The site on this antibiotic biosynthesis monooxygenase from Actinomycetes poses a problem of mixed chemistry. Leucines, methionines and prolines offer greasy surface, but arginines and glutamates lie among them, and a binder must cover the former without leaving the latter short of polar partners.

Target sequence: MEGPAGPRRPPVLHHHPGLNMIGRLMTMTAHPGKGGALAAVLLRVADRLHSFPGCEIYLISQDTADPDTVHVTEVWQDEASAQAALAAPSRADGPSPAEVLALLSSPPHRTDLTVLGGVGLPTADGQP

Starting nanobody: QVQLVESGGGLVQAGGSLRLSCAASGLTLSNYDPGWFRQAPGKEREFVAAIKTDGSTEYADSVKGRFTISRDNSKNTQYLQMNSLKPEDTAVYYCAAWRGSLFSGNNLEIYWGQGTQVTVSS

The predicted pose of the binder on its target:
């Protein structure tokens, strides 16, 4: 029976209209004194992502309070783009996971993020 | 809880052989890339060998032709066969297992064993 005040579905709240990008923050801690080497290897990883479809941000940052800690900030157009990067064949003699793992003193930490917007991101209207 | 347990380390004469085993519990090893690392006194941990996701093997230059990594998924165990051992191979050997990628959308999951001592005497 459809009454005058039938049940309504809860509203879907959109926090960033027109932007459904995903973000990831990786924190990686190198062995003492190896933060620079870790950053250099990760910059080689970032270099291989040049022009990769759907990669909006791949930023390598060294922690100013702890030079052996490196942060990777990622923004992807969507989950499919991020997954395509995992599946993409490697054609270069870039760093392997083993090379990076040898530099780490602990497992990497990953934080998954919903992108709410900001400066330096493409607009939802497709405006450059 | 996940555990990787190494065995087979010990003292061996130069030119000899050892076989290290690493038994996994709390994870299914066939879902991970297995590998070995080592750390000599006063040195940083270094890569030794791995089986990559596509099944191919990778070795450090210093051990190529002498060491062989393998796994037996039915026993949930990986192995490192070490032949023609040299005093420079003296180290604590750690097995590891990882999955994921550092390339993009990084979800690198890694576990380490406790280490087993290998000592190669002159």

All structures and binding outcomes here are computed, not measured. Numbering is sequential along each chain, with no antibody scheme.

At the start, the binder's framework residues F37 and F47 rest against a target helix bearing A98, L101 and A102. Its CDR3 loop supplies the other contacts. Each round mutates the working design, meaning the best one so far.

## Round 1

What follows from K52R in CDR2, with F103L and N106D in CDR3?

Result: Computed binding holds level, and the starting design stays. Binder D106 forms salt bridges with target R24 and R110, and R52 reaches target A92. However, the backbone hydrogen bonds from binder 103 to target Y58 and from 106 to R110 disappear, so gains and losses may cancel.

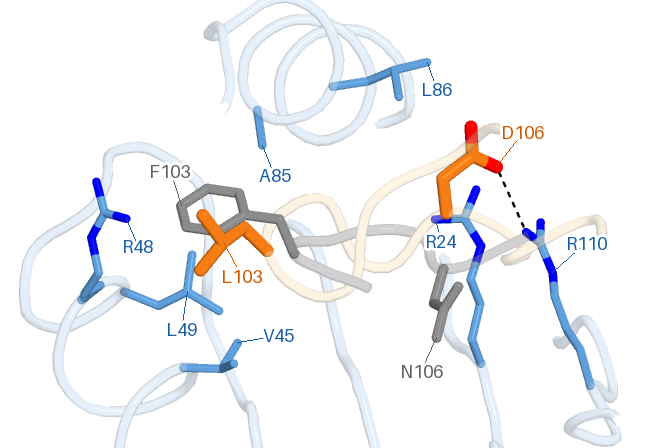
F103L and N106D near target R24, L49 and R110, with old side chains gray, new ones orange and target residues blue. Only one of the repeated predictions is pictured each time, with dashes for its possible hydrogen bonds; the text follows the consensus of the predictions, so the two can differ.

## Round 2

How does the design fare with F103M and I110V in CDR3?

Result: Computed binding goes up, and this becomes the working design. Binder F103 lay against target V45, R48 and L49, whereas the flexible methionine meets L49 and F52. Binder V110 keeps the contacts with target L101 and P108, and binder L102 gains target P95. A better nonpolar fit is plausible, though neither mutation is tested alone.

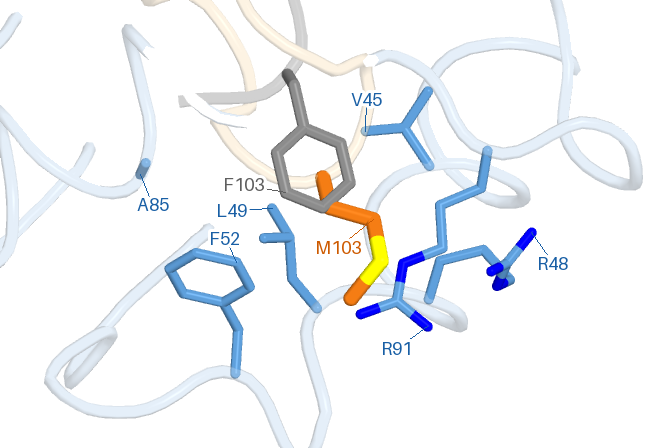
F103M beside target V45, R48, L49 and F52.

## Round 3

What happens when CDR3 takes N106K and L108W?

Result: The pair is predicted to be harmful and is dropped. In the working design, binder N106 nestles against target M26, V72 and E74, hydrogen bonding to the backbone of V72, while L108 touches target P97. Both replacements are larger, but the variant cannot be placed reliably, so crowding is only a guess.

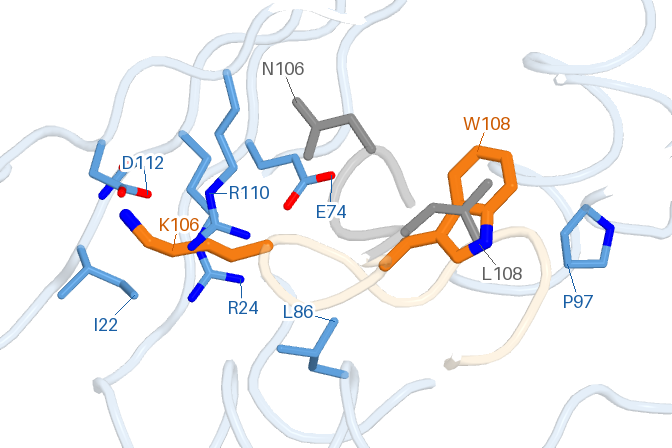
N106K and L108W laid onto the earlier pose, near target R24, E74 and P97.

## Round 4

Where do the CDR3 mutations G100Q, L108R and V110I lead?

Result: Computed binding goes down, so none is kept. Binder G100 only grazed target L86 and P97, and L108 rested on P97. Polar or charged groups may suit that greasy surface poorly, while I110 simply restores the starting residue. No trustworthy pose emerges to distinguish these effects.

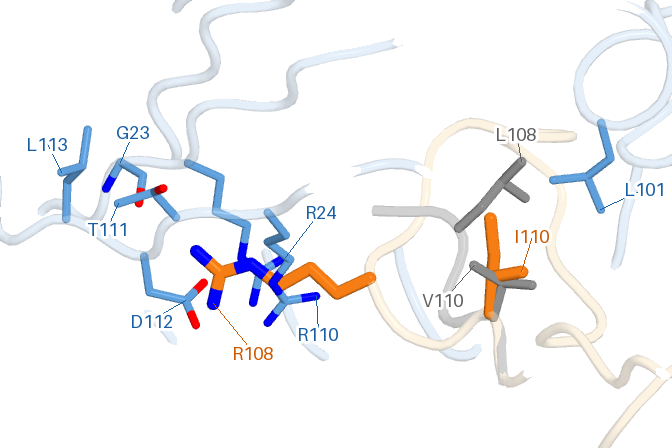
L108R and V110I overlaid on the earlier pose, with target R24, L101 and R110.

## Round 5

What about E58R in CDR2, together with S104A and N107K in CDR3?

Result: This set is predicted to be harmful and is discarded. Binder E58 brushed target S96, S104 lay against A85 and L86, and N107 hydrogen bonded to R24. A lysine could be repelled by that target arginine, but the new arrangement is too uncertain to tell.

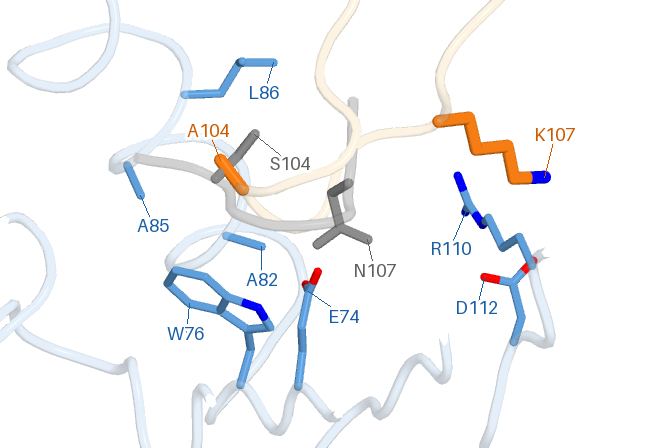
S104A and N107K near target A85, L86 and R110.

## Round 6

How does CDR3 respond to N106P and V110A?

Result: They are predicted to be harmless, without a gain, and the working design stands. Binder P106 gives up asparagine's hydrogen bonds but sits against target Y58 and V72. A110 retains target L101 and loses P108, while binder N107 picks up target R110. Those hydrogen bonds appear replaceable.

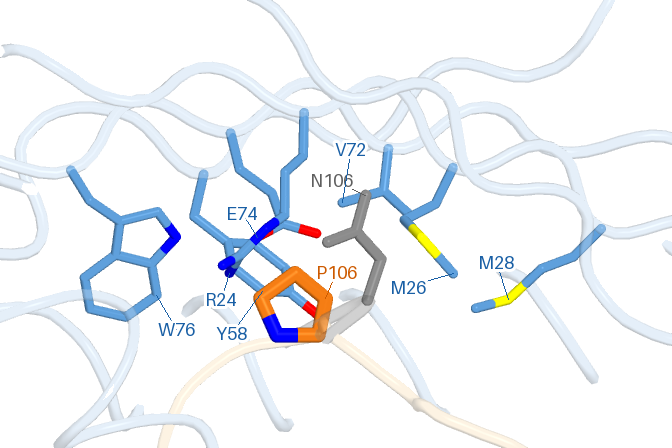
N106P among target M26, Y58, V72 and E74.

## Round 7

What do S101N and G105H do in CDR3?

Result: Computed binding falls, and both are left behind. Binder S101 skimmed the target around A85 and S90, and G105 made only glancing contact with Y58 and E74. With no dependable model of the new complex, the contacts do not explain the loss.

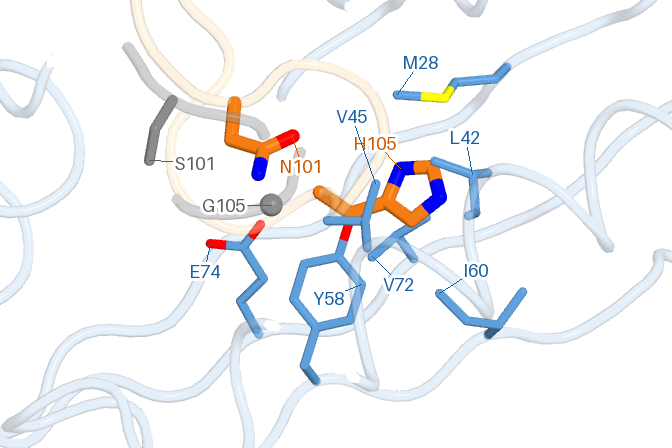
G105H and S101N laid onto the earlier pose, near target M28, Y58 and E74.

## Round 8

What comes of E58N in CDR2 with W98Y and S101E in CDR3?

Result: The trio is predicted to be harmful and is set aside. Binder W98 covered target P97 and L101, whereas E58 and S101 hardly met the target. Tyrosine's smaller ring may cover less of that patch, although the variant's placement is unresolved.

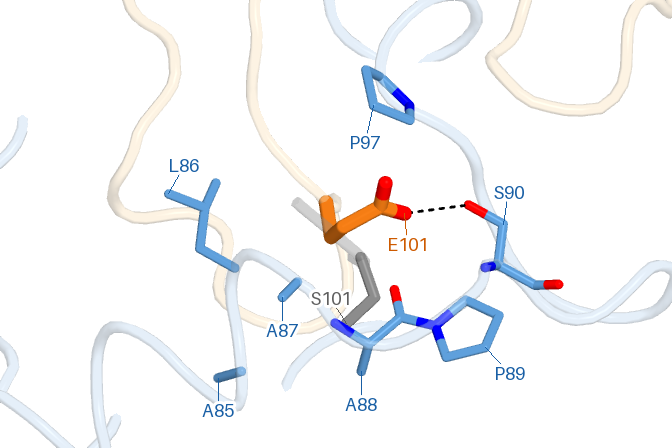
S101E beside target A85, L86, A88 and S90.

## Round 9

Do R99K, S104V and G105L in CDR3 change the prediction?

Result: Computed binding barely moves, so the working design remains. Binder L105 reaches target M28, and V104 keeps serine's contacts with A85 and L86. The binder's framework E44 meets target K34, but K99 has no lasting partner and L108 leaves target P97. The changes may offset one another.

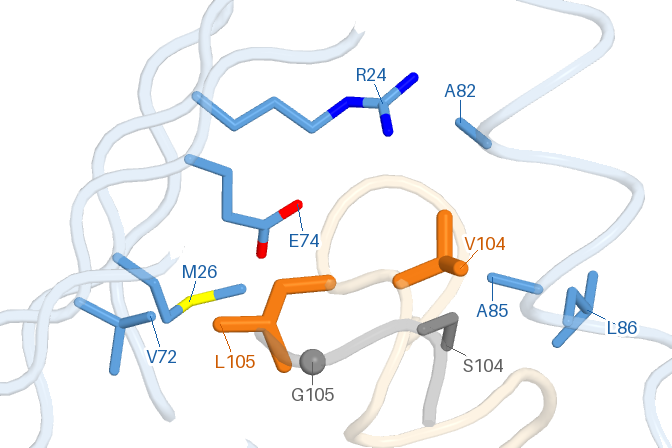
S104V and G105L with target M26, V72, A85 and L86.

## Round 10

What if CDR3 carries G100F, S101P and N107R?

Result: Predicted binding drops, and the set is rejected. Binder G100 and S101 had only faint contacts, but replacing glycine and adding proline both restrict a loop's shape. R107 also puts a positive charge where asparagine bonded to target R24. Either could matter, and there is no credible pose to check.

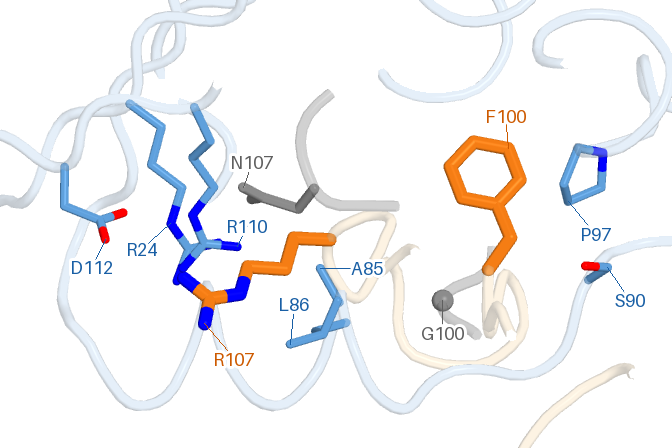
N107R and G100F superimposed on the earlier pose, near target R24, P97 and R110.

## Round 11

What does L108W in CDR3 do alone?

Result: It is predicted to be harmless but no better, and is not adopted. Where leucine touched target P97, tryptophan also spans M28, V100 and L101. Meanwhile binder M103 loses target L49 and F52, perhaps cancelling the gain. This points to N106K, alone or through the pairing, as the trouble in round 3.

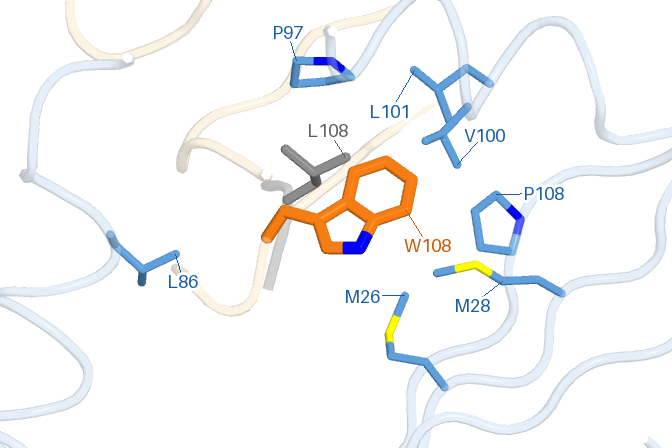
L108W against target M28, P97, V100 and L101.

## Round 12

How do G100I, G105L and L108W behave together in CDR3?

Result: Computed binding goes up sharply, giving a new working design with a shifted pose. Two glycines that scarcely met the target give way to branched nonpolar side chains. Binder I100 lies on target P97 and L101, and L105 fits against M26, M28, V72 and E74, with a backbone hydrogen bond to E74. Binder position 108 moves from target P97 to M26, M28, L104 and P108.

Hydrogen bonds also form from binder E58 to target S96 and from binder N106 to target R24. G105L and L108W brought no net gain in rounds 9 and 11, so the benefit probably needs I100 or the combination.

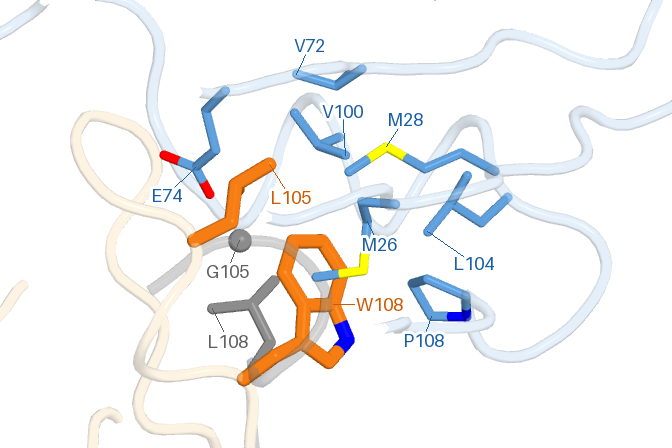
G105L and L108W near target M26, M28, V72 and P108, with the old binder laid onto the new pose.

## Round 13

What is the effect of S104H in CDR3?

Result: Computed binding is essentially unchanged, and serine stays. Histidine keeps the contacts with target W76 and L86, reaches A82, and hydrogen bonds to E74 and W76. Elsewhere, binder K52 gains a bond to the target backbone while R45 loses one. The new polar contacts may only repay the cost of shedding water.

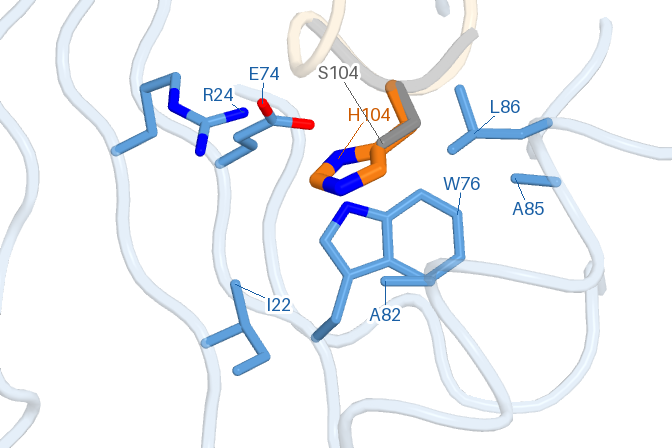
S104H among target E74, W76, A82 and L86.

## Round 14

How do I100F, L105F and N107K play out in CDR3?

Result: They are predicted to be harmless, with no advantage, and are not carried forward. Each phenylalanine covers the same target residues as its predecessor, suggesting that both sites accept different nonpolar shapes in this pose. Binder position 107 trades contact with target L86 for a slight brush with R110.

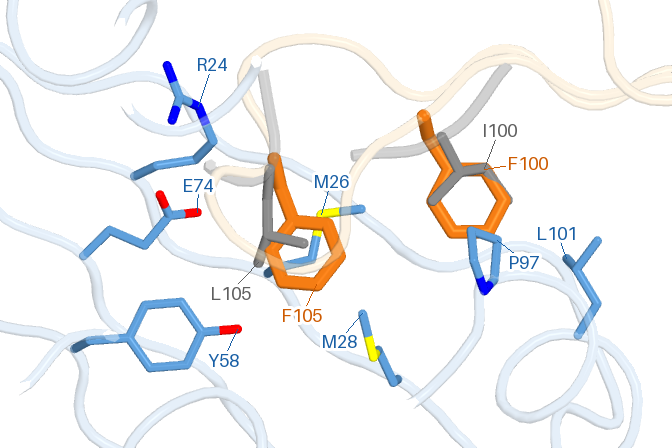
L105F and I100F with target M26, M28, P97 and L101.

## Round 15

What does N106K in CDR3 do by itself?

Result: It is predicted to be helpful and joins the working design. Asparagine's side chain hydrogen bonded to target R24 and R110. The longer lysine lies along R24 and L86 and forms a salt bridge with target E79, keeping the backbone bond to R110. In round 3 this position faced target M26 and V72, so the shifted pose probably gives the charge a more suitable setting.

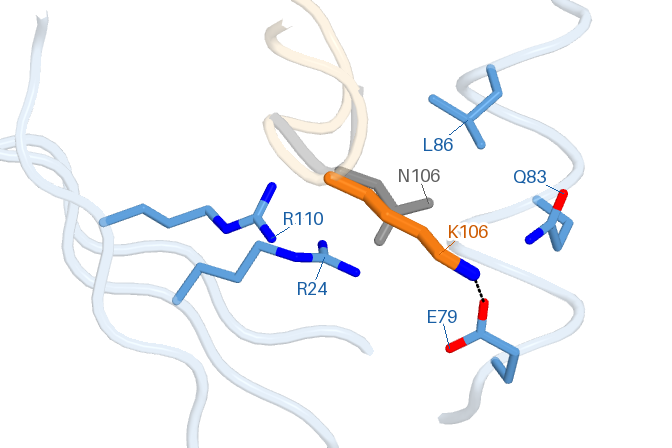
N106K near target R24, E79, L86 and R110.

## Round 16

What happens with W108I in CDR3?

Result: Computed binding goes down steeply, and tryptophan is retained. Isoleucine still touches target M26 and P108 but loses M28 and L104. As the only mutation, it suggests that the broad indole ring is needed to span this patch.

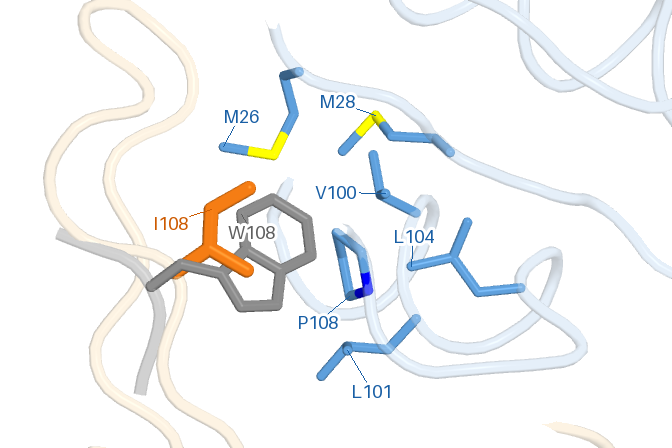
W108I beside target M26, M28, L104 and P108.

## What the predictions favor

The best design comes from round 15 and carries G100I, F103M, G105L, N106K, L108W and I110V. Its predicted binding is far better than the start's, and its interface is modelled with confidence.

Final sequence: QVQLVESGGGLVQAGGSLRLSCAASGLTLSNYDPGWFRQAPGKEREFVAAIKTDGSTEYADSVKGRFTISRDNSKNTQYLQMNSLKPEDTAVYYCAAWRISLMSLKNWEVYWGQGTQVTVSS

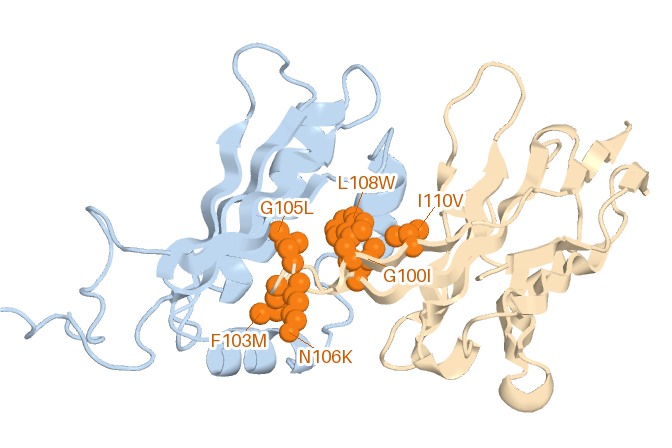
The final complex, with the target pale blue, the binder pale orange and side chains that differ from the start as orange spheres.

The predictions favor broad nonpolar coverage. The clearest case is binder W108, spanning target M26, M28, L104 and P108. Leucine or phenylalanine at binder 105 covers the target strands, while isoleucine or phenylalanine at 100 joins F37, F47 and W98 along the target helix from P97 to A102. Binder L102 and M103 extend the coverage to target V45, L49 and F52.

For the target's charged residues, the models favor backbone hydrogen bonds from binder 105 and 106, plus a lysine at 106 once it can reach target E79. Serine suffices at binder 104. The predictions argue against shrinking W108 and, more tentatively, against replacing W98 or putting polar groups beside target P97. Extra hydrogen bonds alone do not ensure a predicted gain, and a mutation that disappoints in one pose may deserve another look in the next.